# Side-chain swaps in a minibinder against shikimate kinase

A tryptophan, the largest of the side chains, sits on a helix of bacterial shikimate kinase, with glutamates nearby and a second tryptophan in the preceding loop. This patch of the enzyme was the site for a 68-residue helical minibinder. All structures and binding outcomes described here were computed, and none was measured in an experiment.

Target sequence: MVEKGDHRFLTKMKAKSSMKLIMINGPMGVGKTTVGKYIAEKYAGTAFIDGDWCLDLHPFVGNCETKTMAIDNILHMVRNYKNCSLCKMIVLVWLMDEKWVHQKVFDGIHDLGLEIKNVTLICEKDTLVNRWNNDKNCEWRTKEWLEISLKSLPFFSSMENCIDTDKLNIDMISKRIMCEL

Starting binder sequence: MPSEEDMRAALAELRAEIEEAGEKGIISGPEASYPLSILSNVENDNERFWDFRRPMKRLLEEARRRAQ

The predicted pose of the binder on its target:
């Protein structure tokens, strides 16, 4: 009986009224996934969502329908984590360089009672090149992929709440994200 | 500058090439997702589309060579 002053119900409502959702955007190779995982491991009760795993259809088709499906998958995960008593924070990493995708994600979550923070990780071209060349984990990363990522920097630099990651290590980036909340 | 009609034809062709490469496993799903997102973002920007098309075509050519 919600209106009969159930103390347990009111306590549960207060515990969930300020849950944070951190959305981390940025170009390929800037370190979104690494930073997001670092935050999730450092702060207890943090759920981690990678948007690319919500669009892992085989064979792959990337269009308006499949991106809409991916957004819906993300929204379901956010709702489920919000309702999980062990979850205190959610980190979503996804490359969202299209305005309609970013807007549709926001529209689906803005009324859930979450404290939403959007951050975009950026860096200078030289820094991106250096990070790309020092990443030995992926054989398919070619000069063509680097060129594509470099050309995409203006899309991300025009977004709100950019964090310039030049000369910042992962712990400093993490603290910058968490302090600006 | 090529016409908008030429751009739209080239964009449709490039989208299909990327999708086919993903379907055949020549590139992974995550690898295909980003170029396809860029194509949607520049579909009304003739100059930027052609700038992105060039490296995407080279990317596909290299991926096909590696798959041989």
């Amino acid at each position: 009986m919600v209106e009969k002053g159930d103390h347990r119900f009111l306590t549960k409502m207060k515990a969930k009224s300020s849950m944070k959702l951190i959305m981390i955007n940025g170009p390929m190779g800037v370190g979104k996934t690494t930073v997001g995982k670092y935050i999730a491991e450092k702060y207890a009760g943090t759920a981690f969502i990678d948007g690319d795993w919500c669009l892992d259809l085989h064979p792959f088709v990337g269009n308006c329908e499949t991106k809409t499906m991916a957004i819906d998958n993300i929204l379901h995960m956010v709702r489920n984590y919000k309702n999980c008593s062990l979850c205190k924070m959610i980190v979503l990493v996804w490359l969202m360089d299209e305005k309609w995708v970013h807007q549709k994600v926001f529209d689906g979550i803005h009324d859930l009672g979450l404290e939403i923070k959007n951050v975009t990780l950026i860096c200078e071209k030289d820094t991106l090149v250096n990070r790309w060349n020092n990443d030995k984990n992926c054989e398919w990363r070619t000069k063509e992929w680097l060129e594509i990522s470099l050309k995409s920097l203006p899309f991300f630099s025009s977004m709100e709440n950019c964090i310039d990651t030049d000369k910042l290590n992962i712990d400093m980036i993490s603290k910058r994200i968490m302090c600006e909340l | 500058m090529p016409s908008e009609e030429d751009m739209r034809a080239a964009l449709a062709e490039l989208r299909a090439e990327i999708e086919e490469a993903g379907e055949k496993g020549i590139i992974s799903g995550p690898e295909a997702s980003y170029p396809l997102s860029i194509l949607s973002n520049v579909e009304n920007d003739n100059e930027r589309f052609w700038d992105f098309r060039r490296p995407m075509k080279r990317l596909l050519e290299e991926a096909r060579r590696r798959a041989q």

The starting binder could not be placed on the target with confidence. Each design applied one or two swaps to the running best and was compared with it.

## Design 1: P30K and P35L

Swapping two prolines in the binder's second helix, P30K and P35L, produced a large increase in predicted affinity. The binder now took up a defined position. Its Lys30 lay against the target's Asp52 and Trp140 and formed a salt bridge with the aspartate, while its Leu35 rested on the target's Trp145.

Proline lacks a backbone amide hydrogen and disrupts helices, so the swaps may have steadied the helix as well as supplying useful side chains. Their shares of the gain could not be separated. Both were kept in the new running best.

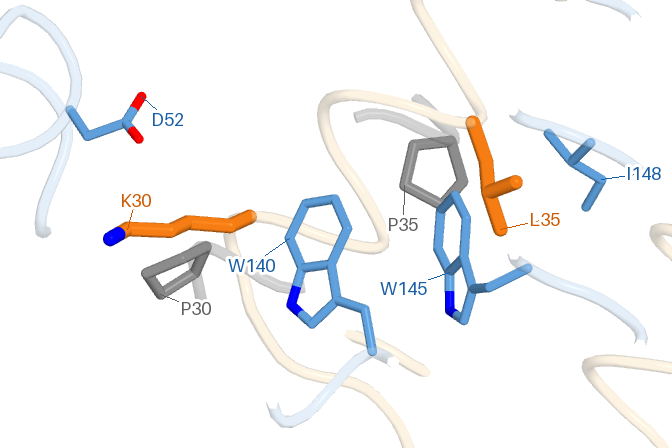
P30K and P35L are shown with old side chains in gray, new ones in orange, and the target's Asp52, Trp140, Trp145 and Ile148 in blue. Here and below, any dashes link polar atoms that lie close in one sampled model; only those that persist from model to model count as bonds in the text.

## Design 2: E31Q and A63E

With E31Q in the second helix and A63E in the third, the design ranked better. Binder Gln31 stayed against the target's Trp140 and Trp145 but lacked the hydrogen bond that Glu31 had made to Trp145. Binder Glu63 made such a bond, where alanine had had no lasting contact.

The pair thus moved a negative charge away from the two indole rings while preserving a bond to one of them, which may explain the gain. Elsewhere, binder Tyr34 gave up a hydrogen bond to target Ser152 and met Ile148. Binder Arg54 no longer lay near the like charge of target Lys151, although binder Glu62 came close to target Glu144. This design became the running best.

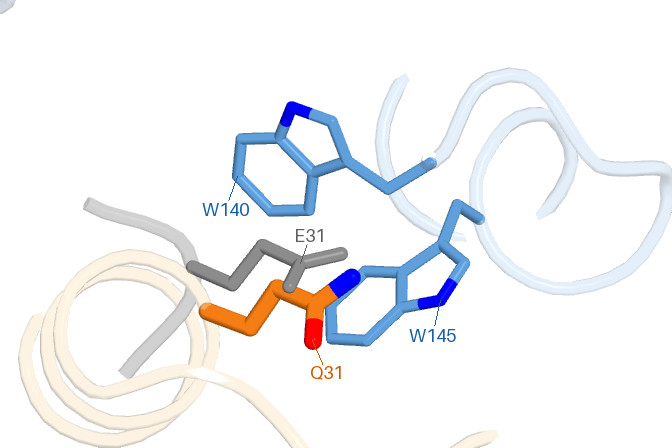
E31Q is shown beside the target's Trp140 and Trp145.

## Design 3: R48K and R66L

The third-helix swaps R48K and R66L were predicted to be harmless, leaving the ranking about the same. Binder Arg48 had donated a hydrogen bond to the backbone of target Lys151, and binder Arg66 had touched target Thr142 and paired with Glu144. Neither replacement held a steady contact. These polar interactions therefore seemed dispensable, perhaps because water competes well for them. The running best was unchanged.

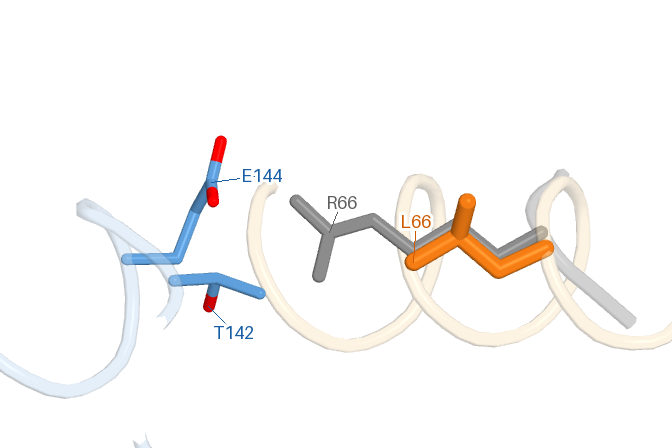
R66L is shown with the target's Thr142 and Glu144.

## Design 4: L59F and E63D

The design carrying L59F and E63D, both in the third helix, scored far below the running best. Binder Phe59 kept leucine's contacts with the target's Glu144 and Trp145 and also reached Ile148. Binder Asp63, one carbon shorter than glutamate, lost the hydrogen bond to Trp145.

Binder Gln31 and Tyr34 also came away from target Trp140, and Tyr34 left Ile148 and regained its bond to Ser152. The bulkier ring may have displaced its neighbors, the shorter acid may have fallen out of reach, or both. Neither swap was kept.

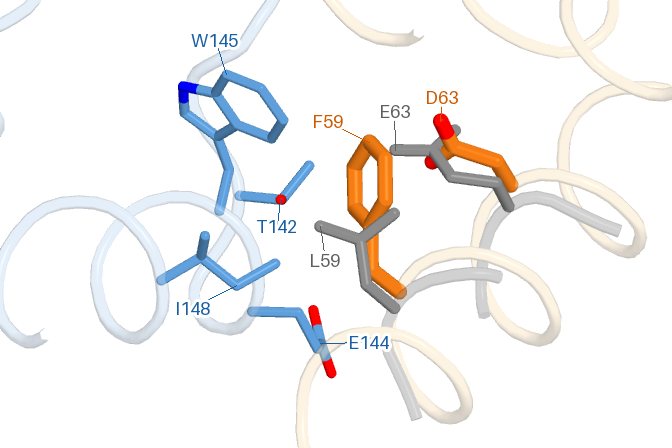
L59F and E63D are shown with the target's Thr142, Glu144, Trp145 and Ile148.

## Design 5: Y34D

On its own, Y34D caused a large decrease in predicted affinity. Tyr34, in the binder's second helix, had nestled among the target's Met28, Leu95, Trp140, Trp145 and Ile148. Aspartate reached only Met28 and Leu95, and binder Ser33 and Gln31 lost their hold on target Gly62 and Trp140, respectively.

A small charged group is a poor substitute for an aromatic ring in such nonpolar surroundings, and it probably left the pocket underfilled. The return of binder Lys30's salt bridge to target Asp52, absent from the running best, did not compensate. Tyrosine was retained.

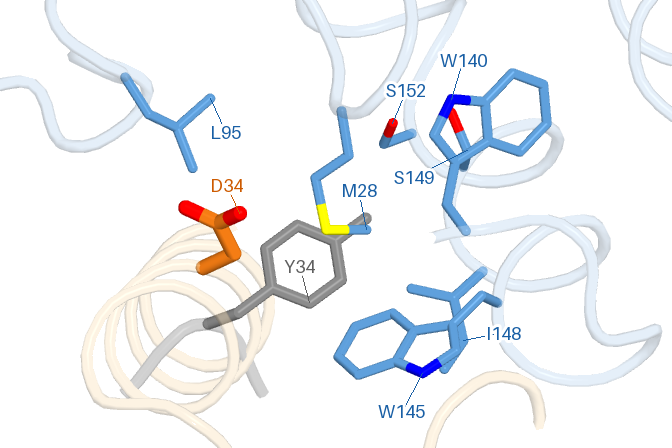
Y34D is shown among the target's Met28, Leu95, Trp140, Trp145 and Ile148.

## Design 6: S33Q and S40K

Replacing two second-helix serines, through S33Q and S40K, gave a design that ranked worse. Binder Ser33 had sat against target Gly62 and hydrogen-bonded to its backbone. Glutamine lost that bond and lay instead against the target's Leu55, Phe60 and Lys67. Binder Lys40 made fuller contact with target Glu98 than serine had, but formed no salt bridge.

A short hydroxyl side chain may suit the close approach to the glycine loop, although the effect of S33Q was not isolated. Both serines stayed.

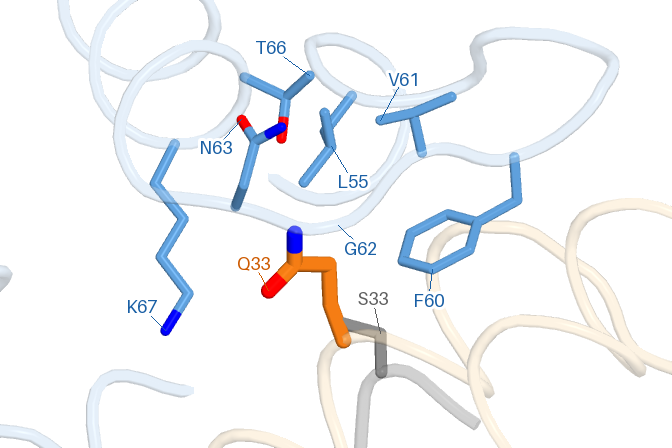
S33Q is shown with the target's Leu55, Phe60, Gly62 and Lys67.

## Design 7: I38Y

The single swap I38Y was predicted to be harmful. Ile38, in the binder's second helix, had leaned on target Phe155. Tyrosine lay against the target's Asp97 and Ser152 instead, making a hydrogen bond to the serine. The new bond apparently did not repay the loss of a compact hydrophobic contact with the phenyl ring, and isoleucine was retained.

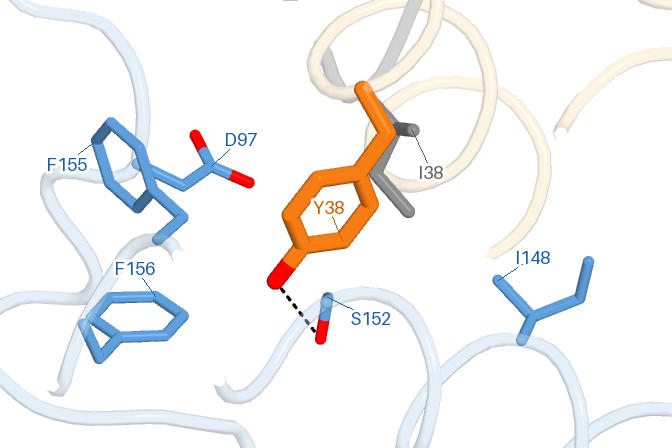
I38Y is shown with the target's Asp97, Ser152 and Phe155.

## Design 8: Q31M and L59I

Predicted affinity decreased with Q31M in the second helix and L59I in the third. Binder Met31 remained on both target tryptophans and added Met28, while binder Ile59 touched the target's Glu144 and Trp145 just as leucine had.

These direct contacts did not explain the decline. Indirect changes may have contributed, since binder Tyr34 lost target Trp140 and binder Ser37 lost its hydrogen bond to target Glu98. The swaps were discarded.

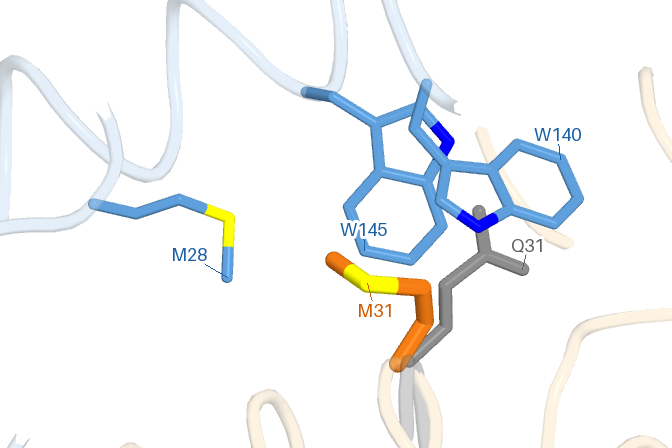
Q31M is shown with the target's Met28, Trp140 and Trp145.

## Design 9: S37T and D51N

The conservative swaps S37T and D51N yielded a design predicted to bind far worse. Ser37, in the binder's second helix, had hydrogen-bonded to the target's Asp97 and Glu98. Threonine still touched both acids but bonded to target Lys67 instead. In the third helix, binder residue 51 only grazed target Lys151, whether as aspartate or asparagine.

Binder Ile38 and Asn41 also lost contact with target Phe155. Threonine's extra methyl group may have shifted this stretch of helix, though the charge removed by D51N could also have mattered. Neither swap was carried forward.

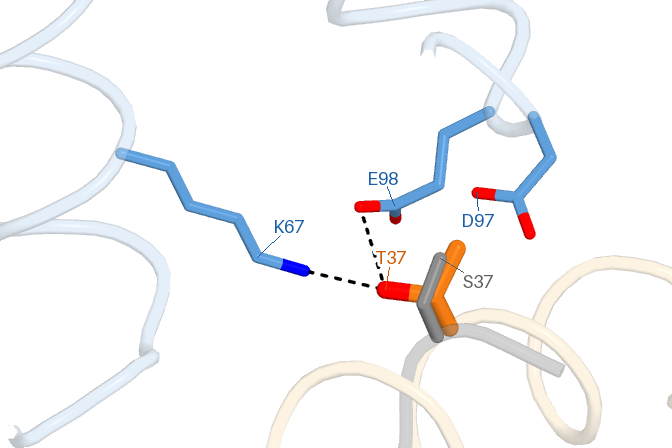
S37T is shown with the target's Lys67, Asp97 and Glu98.

## Design 10: D6E

After D6E, the design scored about level with the running best. Neither acid at this position in the binder's first helix had a lasting contact with the target. Binder Asn41 lost its hydrogen bond to the side chain of target Asp97, which suggested that this bond counted for little. The swap was not adopted.

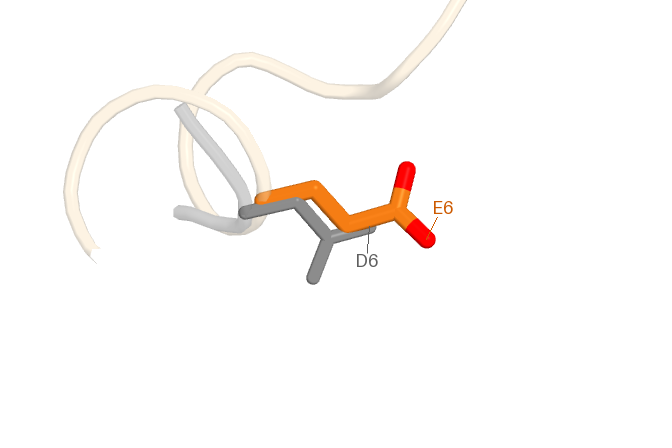
D6E is shown with no target residue close enough to be drawn.

## Design 11: L35K and N41L

Together, L35K and N41L in the second helix ranked far worse, and the binder could no longer be placed reliably. Binder Leu35 had rested on target Trp145. Binder Asn41 had touched target Phe155 and hydrogen-bonded to Asp97, including its backbone.

One swap put a charge at a hydrophobic contact, and the other removed a hydrogen-bonding amide. Either could have undone the interface, and both were dropped.

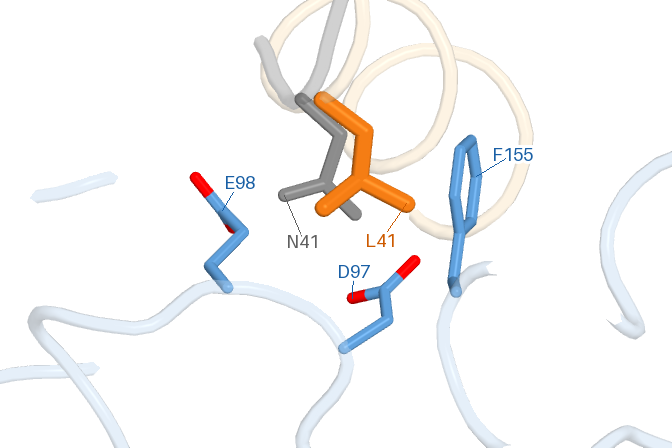
N41L is shown with the target's Asp97, Glu98 and Phe155, with the variant laid onto the earlier design's pose.

## Design 12: K30E

The charge reversal K30E was predicted to bind worse. In the running best, Lys30 of the binder's second helix lay against target Phe60, whereas glutamate touched Trp140 instead. Although lysine's salt bridge to target Asp52 came and went between designs, that nearby acid plausibly favored a positive charge over a negative one. Lysine was retained.

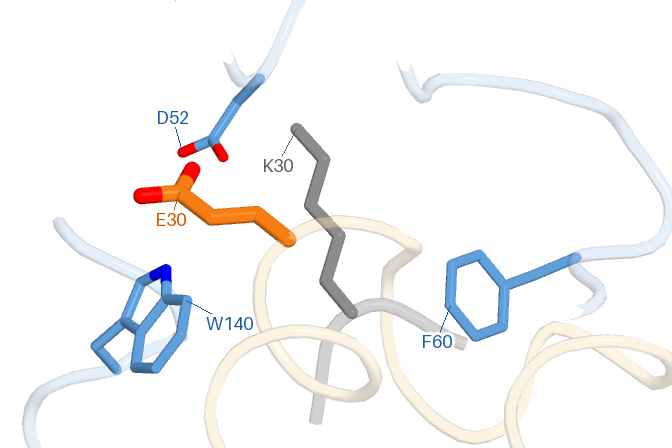
K30E is shown with the target's Asp52, Phe60 and Trp140.

## Design 13: P55A

In the third helix, P55A was predicted to be helpful. Binder Pro55 had touched the target's Glu147, Ile148 and Lys151. Alanine kept Glu147 and Lys151, while Ile148 was taken up by binder Leu35 and Phe52. Binder Asp51 also settled against Lys151.

Removing the proline probably let the helix sit more regularly and brought larger hydrophobic side chains onto Ile148. The bond from binder Asn41 to the side chain of target Asp97 was again lost. This design became the running best.

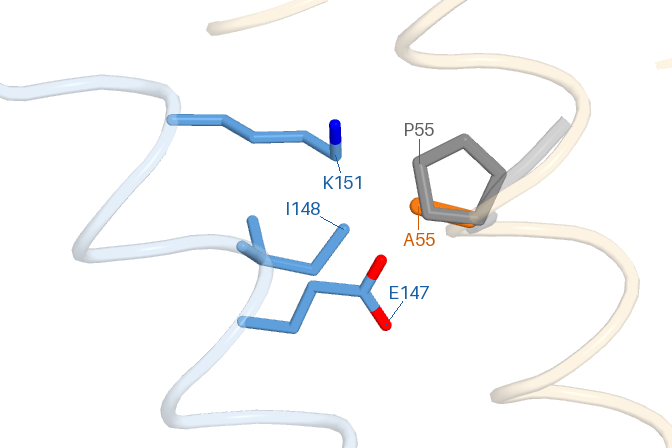
P55A is shown with the target's Glu147, Ile148 and Lys151.

## Design 14: Q31E and E63Q

Exchanging amide and acid through Q31E and E63Q brought a large drop in predicted affinity. Binder Glu31 still lay on the target's Trp140 and Trp145, but binder Gln63 lost the hydrogen bond to Trp145 and only brushed it and Thr142. Binder Leu35 and Phe52 also left target Ile148, and binder Ser37 lost its bond to target Glu98.

As in Design 2, the better arrangement had the amide at position 31 and the acid at 63, though neither position was tested alone. The running best stood.

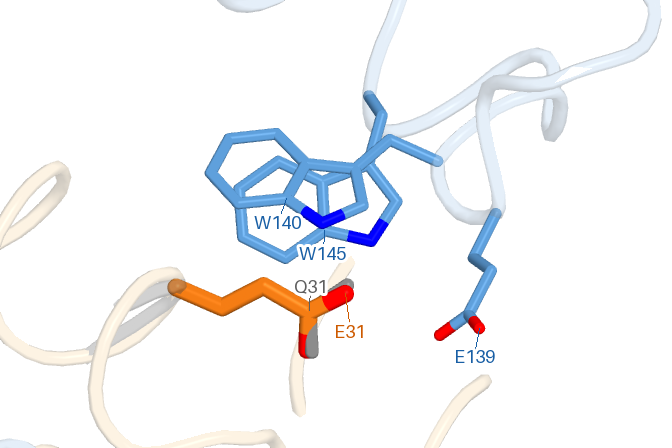
Q31E is shown with the target's Glu139, Trp140 and Trp145.

## Design 15: Y34H and R58F

The combination of Y34H and R58F scored far below the running best. Binder His34 kept the target's Met28, Leu95 and Trp140 but did not reach Trp145 or Ile148. In the third helix, binder Phe58 touched target Glu144 and forfeited arginine's salt bridge to Glu147. Binder Ile38 and Val42 also lost target Phe155, and binder Phe52 lost Ile148.

Like aspartate, histidine seemed too small and polar for the tyrosine's pocket, but the missing salt bridge may have shared the blame. Both swaps were discarded.

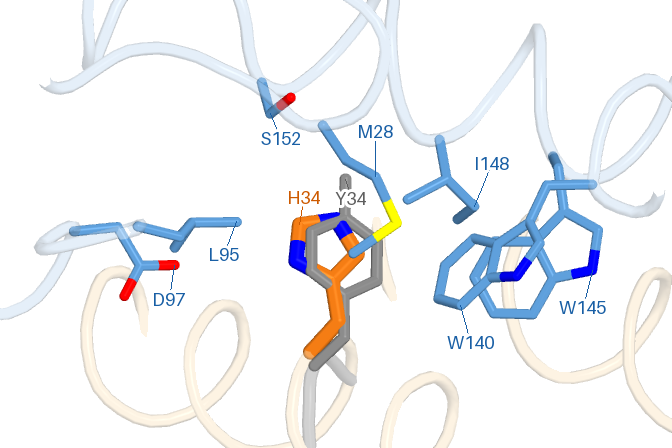
Y34H is shown among the target's Met28, Leu95, Trp140, Trp145 and Ile148.

## Design 16: R8Q and E61A

Predicted affinity was essentially unchanged by R8Q in the first helix and E61A in the third. Neither binder position engaged the target steadily before or after, consistent with the lack of effect. The running best stayed as it was.

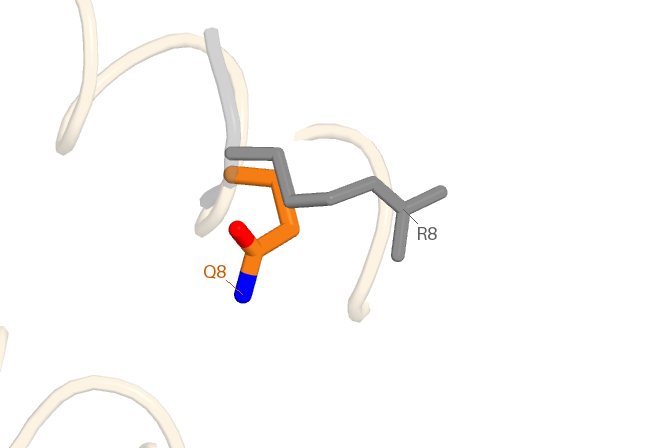
R8Q is shown with no target residue near enough to be drawn.

## The final design

Design 13 was the overall best and ranked far better than the start, with a confidently predicted interface. It carried P30K, E31Q, P35L, P55A and A63E.

Final binder sequence: MPSEEDMRAALAELRAEIEEAGEKGIISGKQASYLLSILSNVENDNERFWDFRRAMKRLLEEERRRAQ

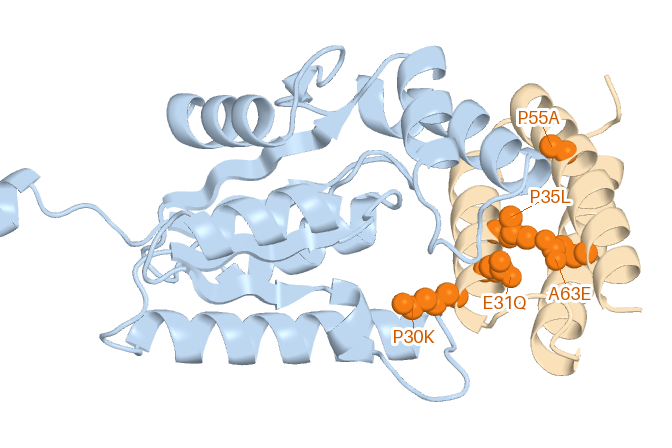
The final complex is shown with the target in pale blue, the binder in pale orange, and side chains that differ from the start as orange spheres.

## What the target favors

The predictions favored an interface built around the target's Trp140, Trp145 and Ile148. Its center was a large aromatic side chain, binder Tyr34, which also reached Met28 and Leu95. Binder Leu35, Phe52 and Leu59 added hydrophobic cover along the target helix, and compact, nonpolar Ile38 met target Phe155 alongside Val42.

Around this core, the predictions preferred lysine to glutamate at binder position 30 and alanine to proline at 55. Evidence from paired swaps also pointed to neutral Gln31 on the tryptophans, with Glu63 long enough to bond to Trp145. The same kind of evidence supported small serines at 33 and 37 for the target's Gly62 and Asp97–Glu98 loops, Asn41 for the Asp97 backbone, and Arg58 opposite Glu147. Binder positions 6, 8, 48, 61 and 66 tolerated the swaps tried.

The predictions argued against prolines in the contacting helices, a small or charged residue at 34, an acid at 30 and a bulky polar ring at 38. Extra contacts alone did not improve predicted binding, and even conservative swaps fared poorly when they came with looser packing on the target's Trp140, Ile148 or Phe155.